Designing a minibinder against a DUF5076 domain protein

An exposed strand needs partners for its backbone hydrogen bonds, while nearby hydrophobic and charged side chains each need suitable company. A binder has to meet these demands together on this DUF5076 domain-containing protein from Alphaproteobacteria, where the site spans strands, a helix and loops. The structures here are computed, so every effect on binding is a prediction rather than a measurement.

Target sequence: MATFDALHVPPTALEHGGVEVLRAAIVEGGLHVSLRRAFDDPQAWGMLIADVARHAARIFAKETKLTEDEALERIRAMFDAEMDAPTDPGTTSAIS

Starting minibinder, 70 residues: QEEQYRISRPFGTSEIRVSPDGKRVTFVAIAGSPALAAKFREAFEAEIAELRKKYPDIEYSIEIEVRPAQ

Modelled complex:
């Protein structure tokens, strides 16, 4: 029986309401994402992505032998490589 | 009511394994597509090239498995 190991909904969103903009899951070696455009200006996506990258690096530093700087460097290097030469661009399909 | 979009793509994971004596370092990846495997290999080869300058006596190897994503 397959189960989805979902992240917790942020308490602030439960308390005040909000809009979920991104949900990402790894399923059998694939990346599956649901998202909305969410913002009037795409630079907001840039801020969101950078914040996630920096906090992911902090988590690696807490849980592994990598320093925060080393983890962030490895994240940025792969991000830049994929932005410059995407390997599998995938498809974007509306769900509505 | 804002429209939702669905994206899917092959993905992968990697790790670095160091032998108990510290003399062998293996770069490992499980890649969801051949294109992603090539991306991992390119990244590993660049990293190994830099590491060889600093640690020339270490044996470096790359192990990449393509495990097609569903």

Each round edits the running best, initially the starting design. An edit is carried forward only where stated.

1. Binder loop residue Gln4 lies against target Arg36 and Ile95, sharing a backbone hydrogen bond with the latter. What follows from changing glutamine 4 to tyrosine? Prediction: The edit is expected to reduce affinity. The modelled placement is too uncertain for contacts to explain why.

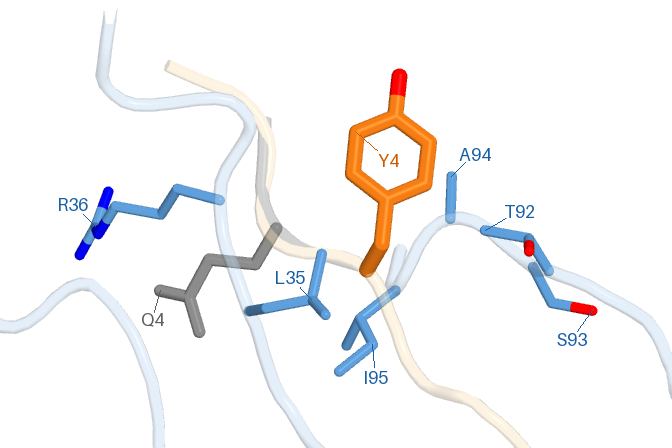
Glutamine 4 to tyrosine, with the old side chain gray, the new one orange and target residues, including Arg36 and Ile95, blue. Dashes in these pictures mark polar contacts in a single prediction; a bond that most other predictions lack is treated as absent in the text.

2. Binder loop residue Phe11 contacts target Ile26, Gly30 and Leu31, and bonds backbone to backbone with Gly29. How does phenylalanine 11 to tyrosine fare? Prediction: The score is about level. Tyrosine keeps those contacts, and binder Arg9 gains a hydrogen bond to the target's Thr87 backbone. The ring probably does the work, with or without a hydroxyl.

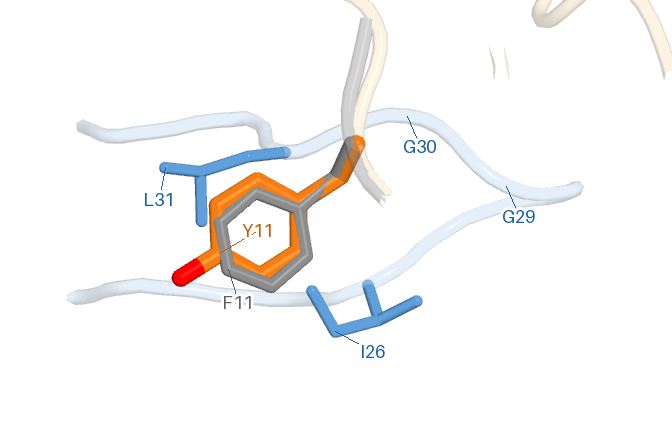
Phenylalanine 11 to tyrosine, beside target Ile26, Gly29, Gly30 and Leu31.

3. In the binder's first helix, Phe40 rests on Met78 of the target helix. What does phenylalanine 40 to methionine do? Prediction: The variant is inferior by the score. Methionine only grazes Met78, suggesting that a flexible chain covers it less well than a broad ring.

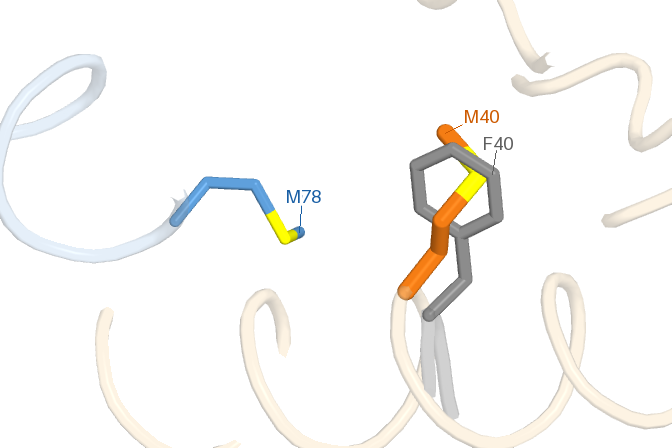
Phenylalanine 40 to methionine, with target Met78.

4. Binder loop residue Ile58 has no lasting contact with the target. Does isoleucine 58 to valine matter? Prediction: Expected affinity is essentially unchanged. Binder Arg9 gains a hydrogen bond to the target's Thr87 backbone, but valine stays off the interface, which may explain the tolerance.

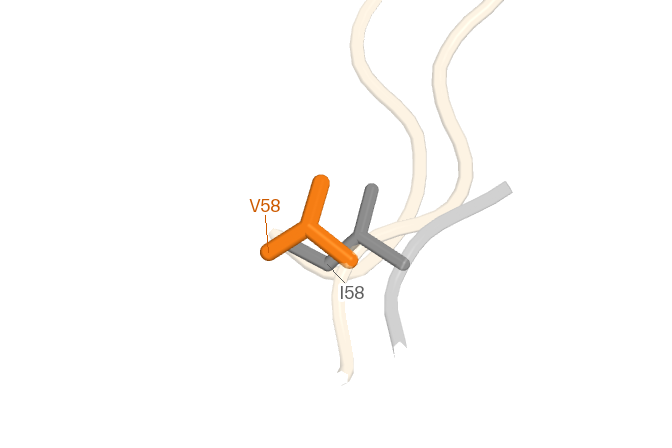
Isoleucine 58 to valine, with no target residue close enough to draw.

5. Binder Phe11 holds its ring against target Ile26, Gly30 and Leu31. What about phenylalanine 11 to leucine? Prediction: This is expected to reduce affinity greatly. No reliable bound arrangement emerges, though the contrast with tyrosine suggests that this patch needs a flat aromatic face.

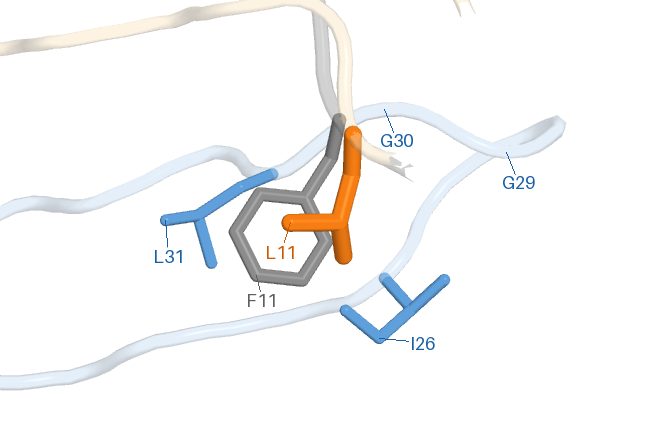
Phenylalanine 11 to leucine, beside target Ile26, Gly29, Gly30 and Leu31.

6. Tyr5, in the binder's first strand, pairs its backbone with target Leu35 and lies along target Thr92, Ser93 and Ala94. How does tyrosine 5 to threonine compare? Prediction: By the score, it is inferior to the running best. The pairing and Thr92 contact survive, but the Ser93 and Ala94 contacts go, and binder Ile7 loses touch with Thr92. Threonine seems too small to cover this loop.

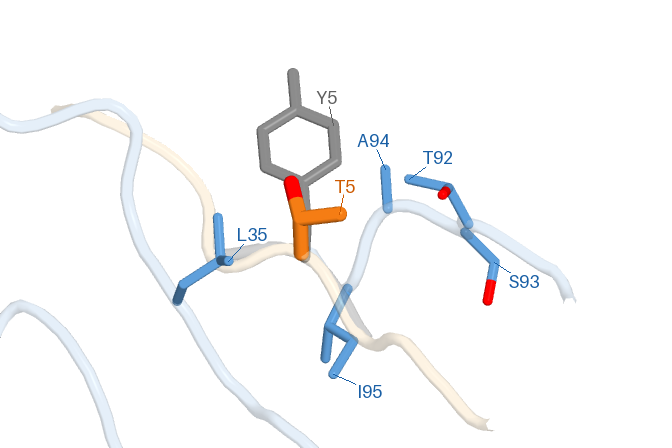
Tyrosine 5 to threonine, with target Leu35 and Thr92 through Ile95.

7. Ala43, in the binder's first helix, makes no consistent target contact. What comes of alanine 43 to leucine? Prediction: The edit is expected to enhance affinity and joins the running best. Leucine reaches target Met78 and Ala81, probably burying hydrophobic surface that a methyl group leaves open.

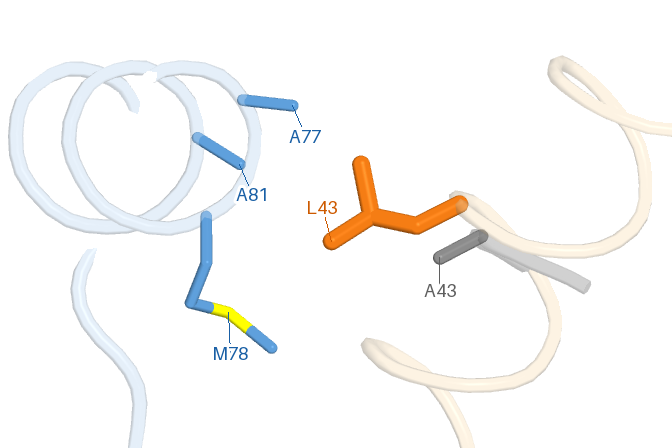
Alanine 43 to leucine, facing target Ala77, Met78 and Ala81.

8. Near the binder's N terminus, Glu2 lies against target Arg36 and Arg37, with hydrogen bonds to both and to Ala38. What is the effect of glutamate 2 to aspartate? Prediction: The two score about alike. Aspartate loses Arg37 but retains the Arg36 and Ala38 interactions, which apparently suffice.

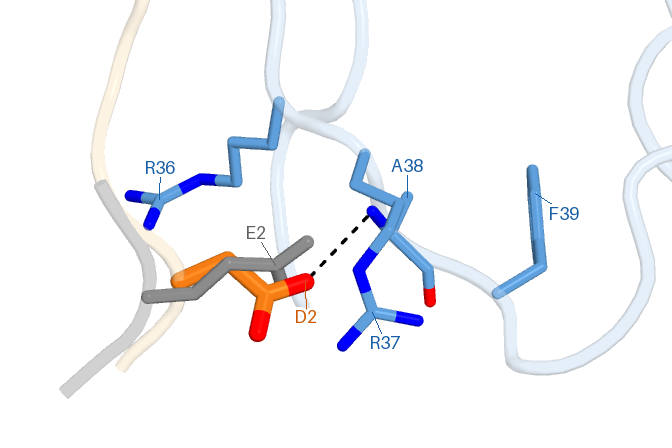
Glutamate 2 to aspartate, alongside target Arg36 through Phe39.

9. The binder's C-terminal Gln70 touches target Glu28. Does glutamine 70 to leucine change anything? Prediction: Affinity is expected to hold roughly steady. Leucine still touches Glu28, and binder Ala69 now meets target Gly29. Contacts at a chain end may be too mobile to contribute much.

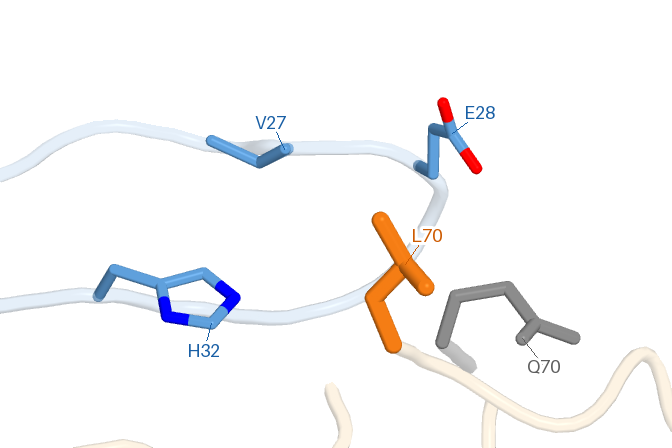
Glutamine 70 to leucine, near target Val27, Glu28 and His32.

10. Glu42, in the binder's first helix, has no regular partner on the target. What does the charge reversal of glutamate 42 to lysine bring? Prediction: The score hardly moves. Lysine finds no partner either, so charge here probably matters little.

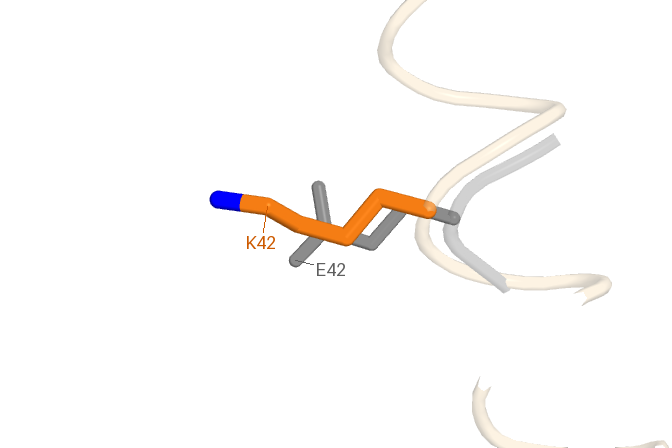
Glutamate 42 to lysine, with no target residue within drawing range.

11. Binder Glu2 engages the target loop from Arg36 to Ala38. How does glutamate 2 to threonine fare? Prediction: It is superior by the score and is carried forward. Threonine keeps the hydrogen bonds to Arg36 and Ala38 and still touches Arg37, but loses the Arg36 packing and Arg37 hydrogen bond. These contacts do not explain the gain.

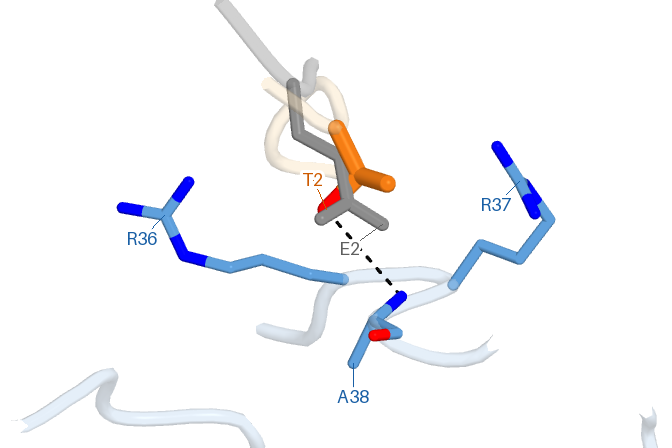
Glutamate 2 to threonine, alongside target Arg36, Arg37 and Ala38.

12. From the binder's first helix, Glu47 forms a salt bridge with target Arg74. What follows from glutamate 47 to phenylalanine? Prediction: The edit is expected to reduce affinity. The ring leans on Arg74, but that apparently cannot replace the attraction of opposite charges.

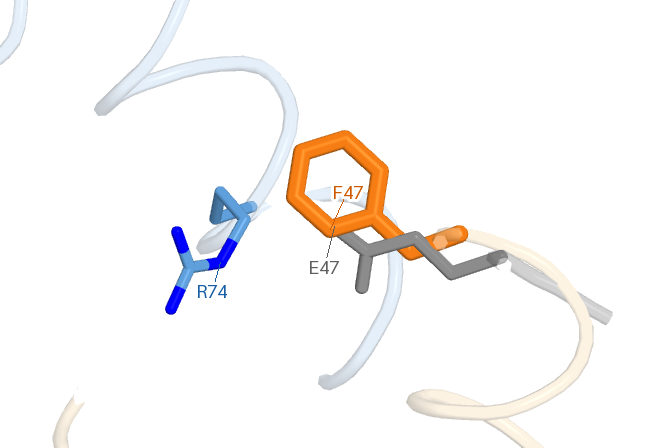
Glutamate 47 to phenylalanine, with target Arg74.

13. Binder Lys39, in the same helix, contacts target Met78, Ala81 and Thr87, hydrogen-bonds to the Ala81 and Ala85 backbones, and pairs its charge with Glu82. What does lysine 39 to alanine do? Prediction: The result is far inferior by the score. Alanine merely brushes Glu82 and Thr87. Binder Ile16 gains contact with target Arg74, while binder Thr2 loses target Arg37 and Ala38. Lysine's length and charge probably both suit this helix end, where backbone carbonyls need partners.

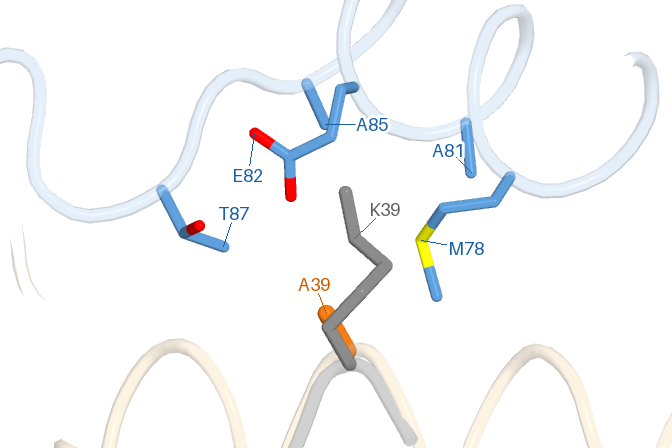
Lysine 39 to alanine, among target Met78, Ala81, Glu82, Ala85 and Thr87.

14. Binder Tyr5 covers target Thr92 through Ala94 while pairing with Leu35. What about tyrosine 5 to lysine? Prediction: This is expected to reduce affinity. Lysine keeps only the Leu35 pairing and Thr92 contact, and binder Thr2 loses target Arg37 and Ala38. With both threonine and lysine falling short here, the ring's breadth seems to be what counts.

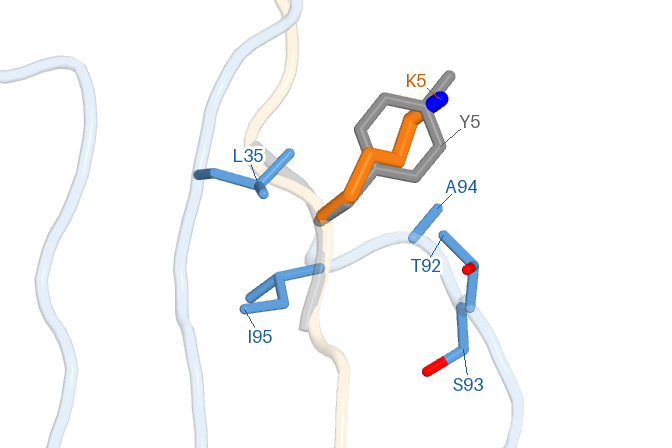
Tyrosine 5 to lysine, with target Leu35 and Thr92 through Ile95.

15. Leu36, in the binder's first helix, skims target Thr87 and Asp88. How does leucine 36 to tyrosine compare? Prediction: By the score, it is far inferior. Tyrosine settles against Thr87, but target Asp88 loses its salt bridge with binder Arg9 and its hydrogen bond with binder Ser33. Binder Thr2 gains packing against target Arg36 and loses its bond to Ala38. The larger side chain may displace the loop around Thr87.

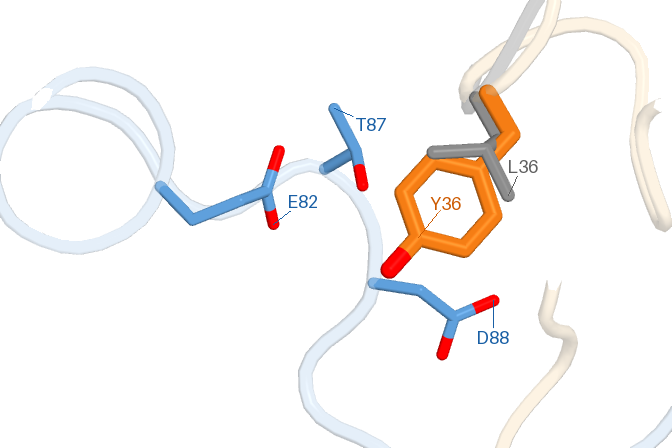
Leucine 36 to tyrosine, near target Glu82, Thr87 and Asp88.

16. Ile7, in the binder's first strand, pairs its backbone with target Val33 and touches target Leu35 and Thr92. What comes of isoleucine 7 to tyrosine? Prediction: The edit is expected to enhance affinity and enters the running best. Tyrosine keeps the pairing and lies across Val33 and Leu35, leaving Thr92. Target Asp88 loses its bond with binder Ser33, and its salt bridge with binder Arg9 becomes simple packing. Better cover of the hydrophobic strand plausibly outweighs these losses, so they are unlikely to explain round 15 alone.

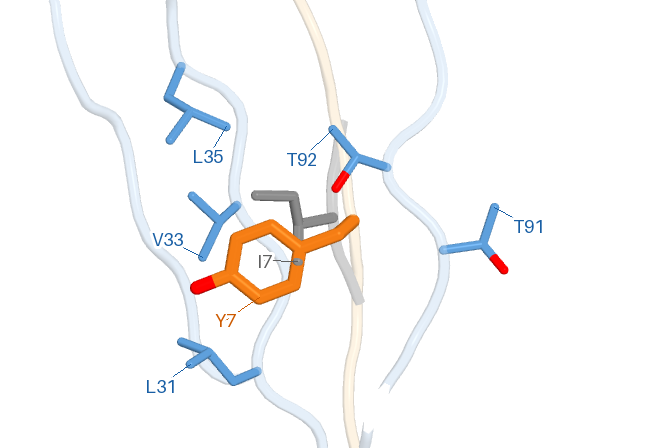
Isoleucine 7 to tyrosine, with target Leu31, Val33, Leu35, Thr91 and Thr92.

17. Binder Phe11 still contacts target Ile26, Gly30 and Leu31 and bonds to Gly29. With Thr2, Tyr7 and Leu43 now in the binder, how does phenylalanine 11 to tyrosine fare? Prediction: Expected affinity is again about the same. The contacts persist, suggesting that the hydroxyl adds little in either setting.

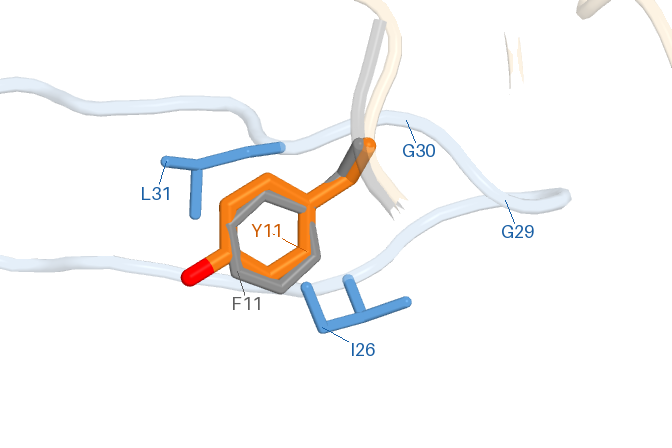
Phenylalanine 11 to tyrosine, with target Ile26, Gly29, Gly30 and Leu31.

The overall best design combines alanine 43 to leucine, glutamate 2 to threonine and isoleucine 7 to tyrosine. It is far superior to the start by the score, and its interface is modelled with confidence.

Final sequence: QTEQYRYSRPFGTSEIRVSPDGKRVTFVAIAGSPALAAKFRELFEAEIAELRKKYPDIEYSIEIEVRPAQ

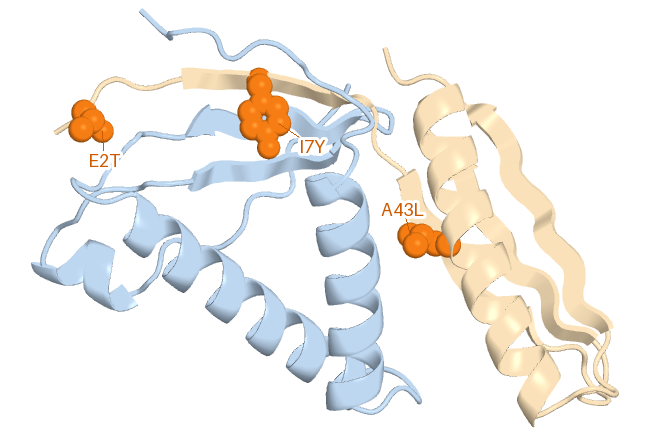
The final complex, with the target pale blue, the binder pale orange and side chains that differ from the start as orange spheres.

The predictions favor a binder strand that pairs with the backbone of target Leu31, Val33 and Leu35, with aromatic side chains along the way: tyrosine at binder positions 5 and 7, and phenylalanine or tyrosine at 11. Ahead of that strand, they prefer threonine to an acidic residue at 2. Against the target helix, they favor hydrophobic binder Phe40 and Leu43 over target Met78, flanked by binder Lys39 and Glu47, whose charges complement target Glu82 and Arg74. They disfavor removing those charges, giving up the rings at binder positions 5, 11 or 40, and placing bulky tyrosine at 4 or 36. The edits tried at binder positions 42, 58 and 70 make little predicted difference.